Designing an antibody Fv against an Apibacter TNT domain-containing protein

Target sequence: MIPPNGGFIRKYSTVLKLPSKIDRYGGRIENGIFKDTGKYFGIDGASFESRALQNSVKDGFYNKYEILKDLPVVEGKAIPWFGQEGMGGQFLTDQGVSDLIKNGYIKRIN

Starting Fv: VH: QVQLVQSGAEVKKPGSSVKVSCKASGGTFKLHEISWVRQAPGQGLEWMGGILPILGDANYAQKFQGRVTITADESTSTAYMELSSLRSEDTAVYYCARQMTGHNTLEFWGQGTLVTVSS VL: DIVMTQSPDSLAVSLGERATINCKSSQSLYDDFGGTNLLAWYQQKPGQPPKLLIYWASTRASGVPDRFSGSGSGTDFTLTISSLQAEDVAVYYCQQYYTDALTFGQGTKVEIK

A model of the two together, with the target as the first chain:
Amino acid sequence: MIPPNGGFIRKYSTVLKLPSKIDRYGGRIENGIFKDTGKYFGIDGASFESRALQNSVKDGFYNKYEILKDLPVVEGKAIPWFGQEGMGGQFLTDQGVSDLIKNGYIKRIN
Amino acid sequence: QVQLVQSGAEVKKPGSSVKVSCKASGGTFKLHEISWVRQAPGQGLEWMGGILPILGDANYAQKFQGRVTITADESTSTAYMELSSLRSEDTAVYYCARQMTGHNTLEFWGQGTLVTVSS
Amino acid sequence: DIVMTQSPDSLAVSLGERATINCKSSQSLYDDFGGTNLLAWYQQKPGQPPKLLIYWASTRASGVPDRFSGSGSGTDFTLTISSLQAEDVAVYYCQQYYTDALTFGQGTKVEIK
């Protein structure tokens, strides 16, 4: 079940630049390797409740990423959803985390 | 350099539909909203709706809800606007416009497509 | 939808004189997140698509002459052309982008007196 408008109250296109940091709850282990195909990120260190995610996600993988080169994103605030406050800053990319790392846009820093 | 090139002028009968295309040049098509704005002869600008291709959902002005369909084809970097149940008051120039990076303003505009609905 | 109302509907100004166009929104356009007003101004000449002049209420777009200035906050905004030139004859539109459902003012035609 997904929120409307891509999960954004209001959204716009922007570019994340060095030395921005973003984070994300998500990913899994496949064949001993961490993989994450998710495309949504939060503002580094924002409260869990501001992200409008299901509570089950809180106990999963959490990683921080540093921007290595200009990364086009859609930016806005998260719609309150799943019983959470929302209103936290979020970013949507056109590639999943694993591809962003492979293509040199971000690196994992935790 | 962003460029938007629209399909050519059309003459339509009342009750029919029209579909206007808008081809964008640029590598970030899926991350920028394409809006459709019309202008009847001698009249002001009227926003009809827009689509953000990566999300696939269109947003419509309430006036046009139910009559307009906006879609995007990422493989060809082309947005489409289809207006159904045409009436003489739908005679207008139809523009596509792309929002600016960093600002939700309409910085890049197509050349416009004249749609004439004969009464 | 946010209603945008411009005044006047038309304006005749002598070359070199000041032109002033007002725009009022039905609700505040101030964005606490960015600290800016989400209001734009466009110029449209006959037979051409609109051209962006001002965004964030007061920031000139690239290539726009400094005789164009925007001001205002909240619900009341102004476009000023400090010294009207012949090429400034056009229709001017304000437009809010506070919501994803964009709306334009009705336009103000500027002519040489």

The site consists mainly of target strands, including the Ile9–Thr14 stretch, Pro72–Val74 and Leu92, with Asn5, Gly6 and Asp94 in loops. Antibody residues are labelled HC (heavy chain) or LC (light chain) and numbered sequentially along each chain; unlabelled residues are the target's. All structures and binding outcomes here come from computation, not measurement. Each design modifies the incumbent, the best design so far.

Suppose someone swaps in HC Thr28→Tyr/HC Asp57→Glu/LC Asp100→Glu/LC Ala101→Arg. Is that an upgrade for binding?

Prediction: Yes, an upgrade, and the new incumbent. In CDR-L3, LC Glu100 keeps the aspartate's hydrogen bond to Asn5 and salt bridge to Lys11, and the longer side chain also reaches Arg10 and the Lys11 backbone. HC Tyr28 in CDR-H1 gains contact with Pro72, HC Glu57 in CDR-H2 grazes Asn5 and Gly6, and LC Arg101 makes no lasting contact. Added reach may help, but the credit cannot be divided.

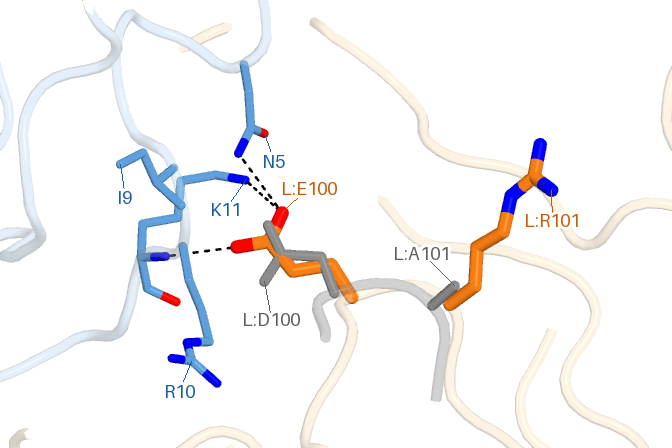
LC Asp100→Glu/LC Ala101→Arg near Asn5, Arg10 and Lys11, with old side chains gray, new ones orange and target residues blue. Only one of the repeated predictions is pictured each time, with dashes for its possible hydrogen bonds; the text follows the consensus of the predictions, so the two can differ.

Is HC Tyr28→Val/HC Asn104→Glu/LC Phe33→Val an improvement over the incumbent?

Prediction: No, a step backward. In CDR-H3, HC Asn104 hydrogen-bonds to the Lys11 backbone and touches Tyr12; glutamate trades these for contact with Arg10, perhaps because a carboxylate cannot donate a hydrogen bond. LC Val33 in CDR-L1 keeps Lys77 but loses Met87, while HC Val28 still meets Pro72.

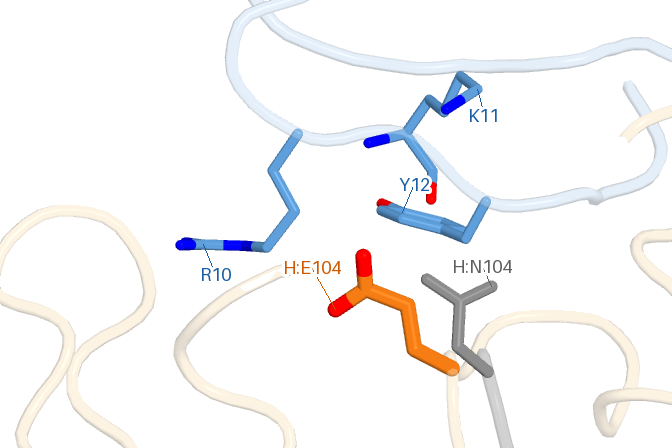
HC Asn104→Glu near Arg10, Lys11 and Tyr12.

Would HC Tyr28→His/HC Leu52→Phe/HC Glu57→Leu be expected to raise or lower binding?

Prediction: Neither; binding is likely unchanged, and the incumbent stays. HC His28 retains Pro72. In CDR-H2, HC Phe52 adds Tyr12 to the leucine's partners, Lys11 and Val74, and HC Leu57 settles against Asn5. HC Leu31 also picks up Val73. More contact evidently need not improve the prediction.

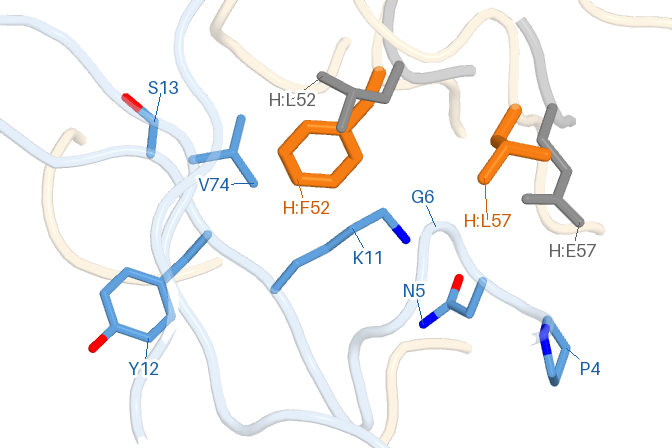
HC Leu52→Phe/HC Glu57→Leu near Asn5, Lys11, Tyr12 and Val74.

Would HC Leu31→Ile/HC Asn104→Leu/LC Phe33→Tyr bind better or worse than the incumbent?

Prediction: Far worse, with no reliable binding arrangement to inspect. In the incumbent, HC Leu31 of CDR-H1 rests against Pro72, and LC Phe33 against Lys77 and Met87. Isoleucine's different branching may fit poorly, and leucine at HC 104 has no polar group for the Lys11 backbone.

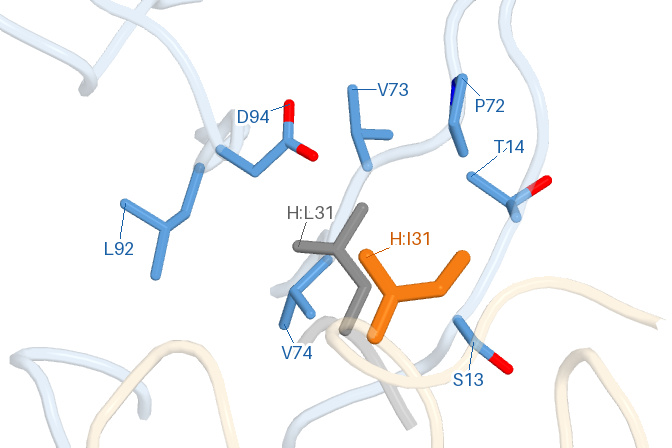
HC Leu31→Ile near Pro72, Val73 and Val74.

How does HC Leu31→Tyr/HC Gly102→Ala/LC Leu38→Phe rate as a change to binding?

Prediction: Very harmful, most likely; the Fv cannot be placed with confidence. HC Gly102 in CDR-H3 normally bonds backbone to backbone with Ser13, a close approach that may leave no room for a side chain. Aromatic rings also replace the leucines against Pro72 and, in CDR-L1, Arg10.

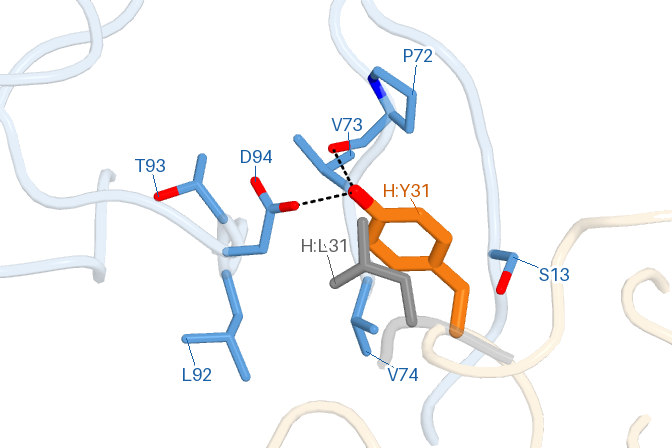
HC Leu31→Tyr near Ser13, Pro72 and Val74.

Suppose the substitutions are HC Tyr28→Ile/HC Leu31→Gln/LC Glu100→Trp. Is that an upgrade?

Prediction: No, a large downgrade, with no dependable complex. Both HC positions ordinarily touch Pro72, whose nonpolar ring probably suits leucine better than glutamine. Tryptophan also removes the charge that pairs with Lys11.

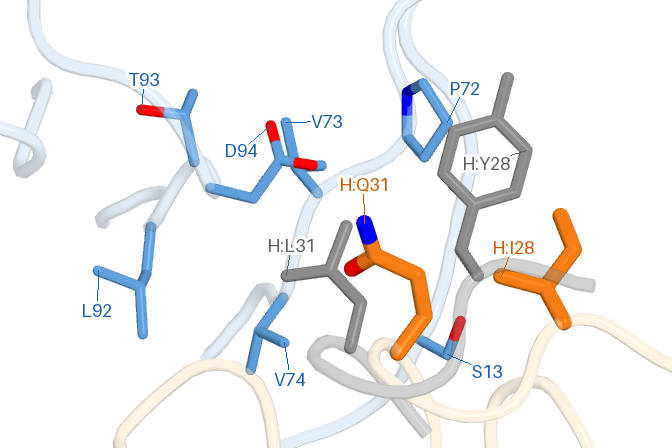
HC Leu31→Gln/HC Tyr28→Ile near Pro72 and Val74.

Does HC Ile54→Arg/HC Gly102→His/LC Asp31→Asn/LC Phe33→Thr improve on the incumbent?

Prediction: No, a long step backward, leaving the binding mode unresolved. Arginine puts a charge where HC Ile54 of CDR-H2 lies against Leu92 and Asp94, and histidine may crowd Ser13. In CDR-L1, asparagine cannot keep LC Asp31's salt bridge to Arg10, and threonine removes the ring beside Lys77. Any of these could contribute.

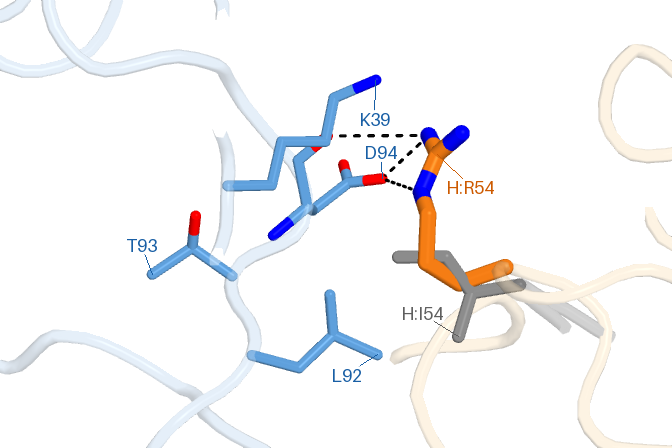
HC Ile54→Arg near Leu92, Thr93 and Asp94.

Should HC Leu52→Tyr/HC Asn104→Ser/LC Glu100→Leu raise or lower binding?

Prediction: Lower it, most likely. HC Tyr52 keeps Lys11 and Val74 and adds a hydrogen bond to the Lys11 backbone. HC Ser104 preserves its own bond to that backbone but loses Tyr12. LC Leu100 merely touches Asn5, giving up the glutamate's salt bridge and hydrogen bonds, which plausibly outweighs the gain.

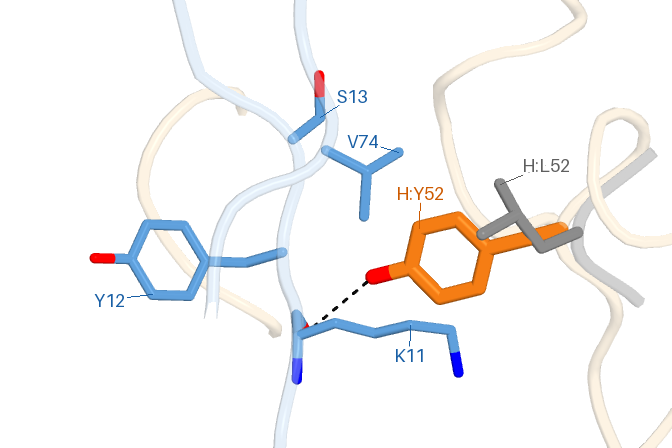
HC Leu52→Tyr near Lys11, Tyr12 and Val74.

Would HC Lys30→Asp/HC Gly102→Val/LC Tyr98→Gln bind better or worse?

Prediction: Much worse, and no trustworthy complex emerges. HC Lys30 in CDR-H1 lies against Asp94, which an aspartate might repel. Valine adds bulk at the Ser13 pairing. LC Tyr98 in CDR-L3 has a backbone hydrogen bond with Arg10, which glutamine could in principle keep.

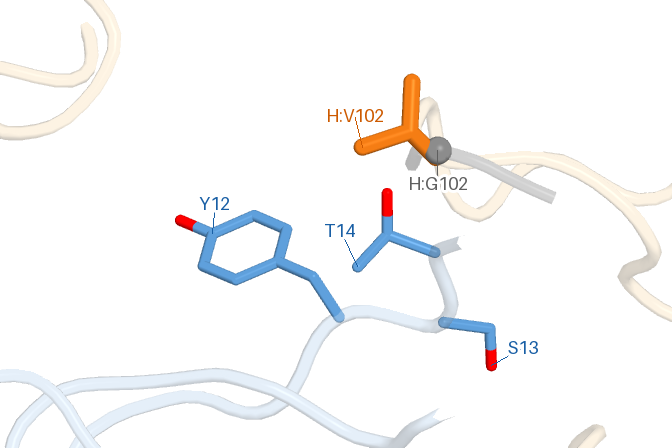
HC Gly102→Val near Tyr12, Ser13 and Thr14.

How does HC Gln99→Asp/HC Thr105→Ser/LC Thr99→Ser rate for binding?

Prediction: Beneficial, most likely, so this becomes the incumbent. HC Gln99 only brushes Ser13, and none of the new residues, in CDR-H3 and CDR-L3, holds a steady target contact. The contacts do not explain the gain; smaller side chains might help these loops settle.

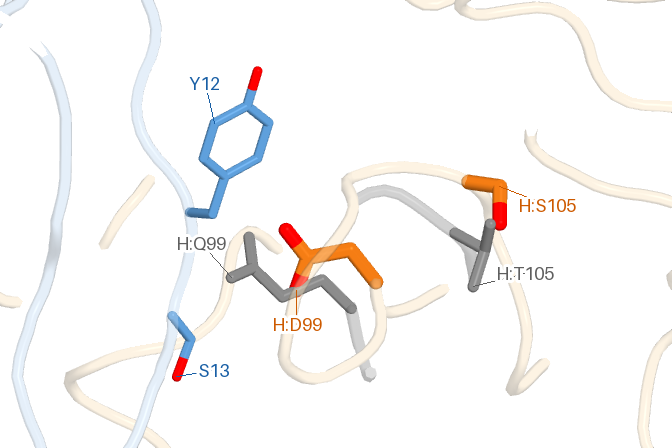
HC Gln99→Asp/HC Thr105→Ser near Tyr12 and Ser13.

Suppose HC His103→Ser/LC Asp32→Ser/LC Phe33→Gly is swapped in. Is that an upgrade?

Prediction: Yes, an upgrade, and it takes over as incumbent. HC Ser103 in CDR-H3 skims Tyr12 as the histidine does, and LC 32 in CDR-L1 stays clear of the target. LC Gly33 reduces the phenylalanine's contact with Lys77 to a faint one. The ring appears dispensable here, though no new contact accounts for the gain.

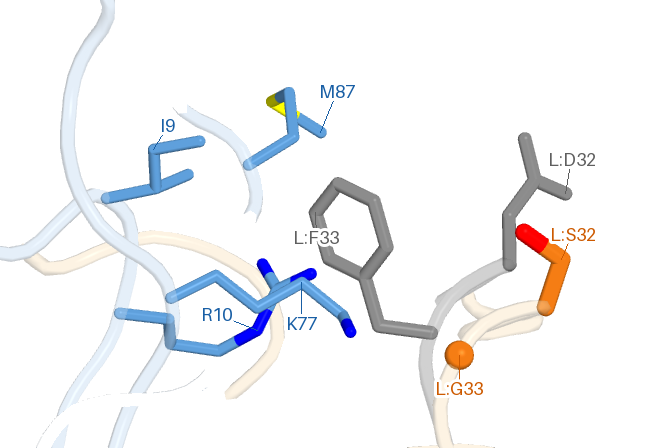
LC Phe33→Gly/LC Asp32→Ser near Arg10, Lys77 and Met87.

Is HC His32→Gly/HC Gly102→Met/LC Gly33→Ser/LC Tyr98→Lys an improvement?

Prediction: No, a major setback, without a credible docked structure. HC His32 in CDR-H1 nestles against Ser13 and hydrogen-bonds to it, so removing that ring while enlarging HC Gly102 may undermine the hold on Ser13. LC Lys98 brings positive charge near Arg10, while LC 33 has little contact to lose.

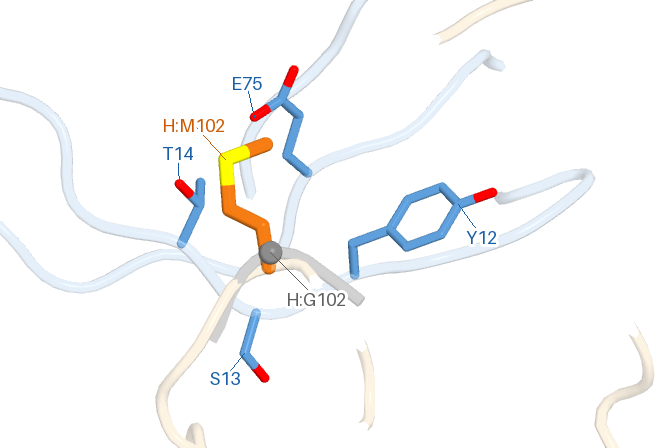
HC Gly102→Met near Tyr12, Ser13 and Thr14.

Would HC Leu31→Gly/HC Ile54→Leu/HC Leu55→Tyr be expected to raise or lower binding?

Prediction: Lower it sharply, with the Fv's position left uncertain. Glycine strips away the side chain now covering Pro72 and Val74. In CDR-H2, HC Ile54 meets Leu92 and Asp94, and HC Leu55 meets Gly6, Lys11 and Leu92. Their replacements remain largely hydrophobic, so shape may matter as well.

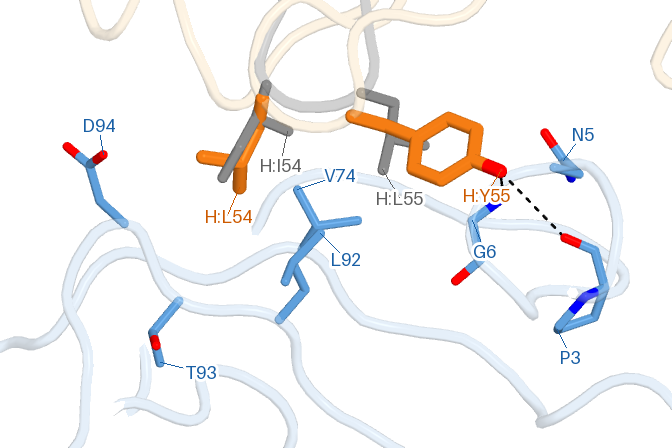
HC Leu55→Tyr/HC Ile54→Leu near Gly6, Leu92 and Asp94.

Would HC Tyr28→Leu/HC Asn104→Asp/LC Asp31→Met/LC Tyr98→Trp bind better or worse?

Prediction: Far worse. HC Leu28 still meets Pro72, but HC Asp104 loses the bond to the Lys11 backbone and rests against Tyr12. LC Met31 and LC Trp98 only graze Arg10, forfeiting the salt bridge and backbone hydrogen bond respectively, and LC Leu38 loses Arg10 too. The loosened hold on Arg10 and Lys11 is the likely cause.

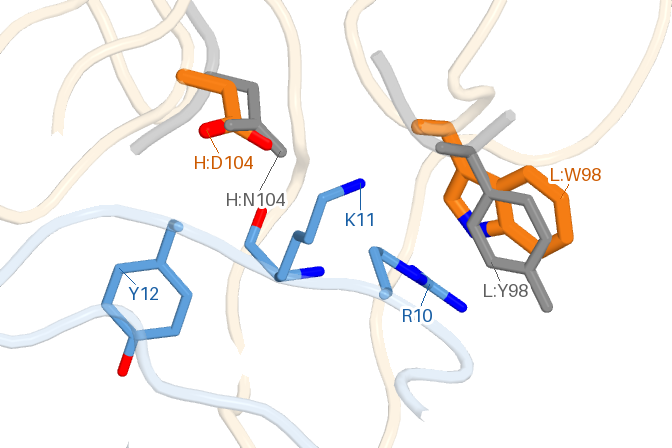
HC Asn104→Asp/LC Tyr98→Trp near Arg10, Lys11 and Tyr12.

How does HC Tyr28→Val/HC Lys30→Phe/HC Ile54→Trp rate for binding?

Prediction: Severely harmful, most likely; no convincing complex forms. Valine at HC 28 can reach Pro72, as seen earlier, so suspicion falls on the large rings. They may crowd Leu92 and Asp94, and phenylalanine removes a positive charge beside Asp94.

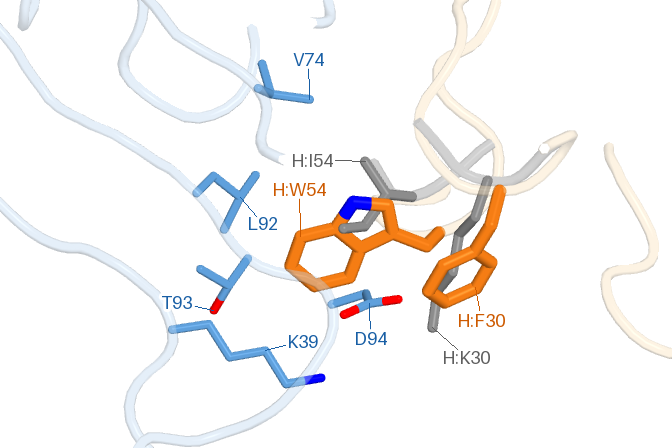
HC Ile54→Trp/HC Lys30→Phe near Leu92 and Asp94.

The best design overall is the incumbent reached with HC His103→Ser/LC Asp32→Ser/LC Phe33→Gly. It also carries HC Thr28→Tyr/HC Asp57→Glu/LC Asp100→Glu/LC Ala101→Arg and HC Gln99→Asp/HC Thr105→Ser/LC Thr99→Ser. It is predicted to bind far better than the start, with moderate confidence in the modelled interface.

Final Fv: VH: QVQLVQSGAEVKKPGSSVKVSCKASGGYFKLHEISWVRQAPGQGLEWMGGILPILGEANYAQKFQGRVTITADESTSTAYMELSSLRSEDTAVYYCARDMTGSNSLEFWGQGTLVTVSS VL: DIVMTQSPDSLAVSLGERATINCKSSQSLYDSGGGTNLLAWYQQKPGQPPKLLIYWASTRASGVPDRFSGSGSGTDFTLTISSLQAEDVAVYYCQQYYSERLTFGQGTKVEIK

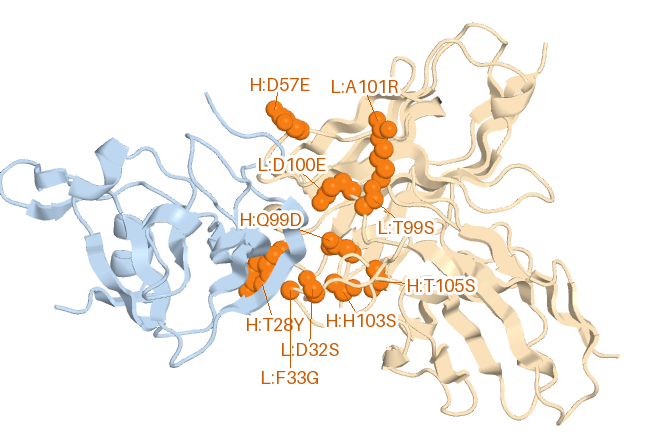
The whole final complex, with the target pale blue, the Fv pale orange and side chains that differ from the start as orange spheres.

The predictions favor polar partners along the target's Arg10–Ser13 stretch. Acidic LC Asp31 and LC Glu100 pair with Arg10 and Lys11, while LC Leu38 and LC Tyr98 also hold Arg10. HC Asn104 bonds to the Lys11 backbone, and HC His32 and HC Gly102 secure Ser13. Across Pro72, Val74 and Leu92, they favor the aliphatic HC Leu31, HC Leu52, HC Ile54 and HC Leu55, with HC Lys30 beside Asp94 and HC Tyr28 against Pro72. HC 28 and HC 52 appear to tolerate some variation, and small residues are accommodated at HC 103, HC 105, LC 32, LC 33 and LC 99.

Since substitutions always come in groups, each preference is an inference. The predictions argue against giving HC 102 a side chain, replacing HC Leu31, HC Ile54 or HC Asn104, or removing the acids that face Arg10 and Lys11.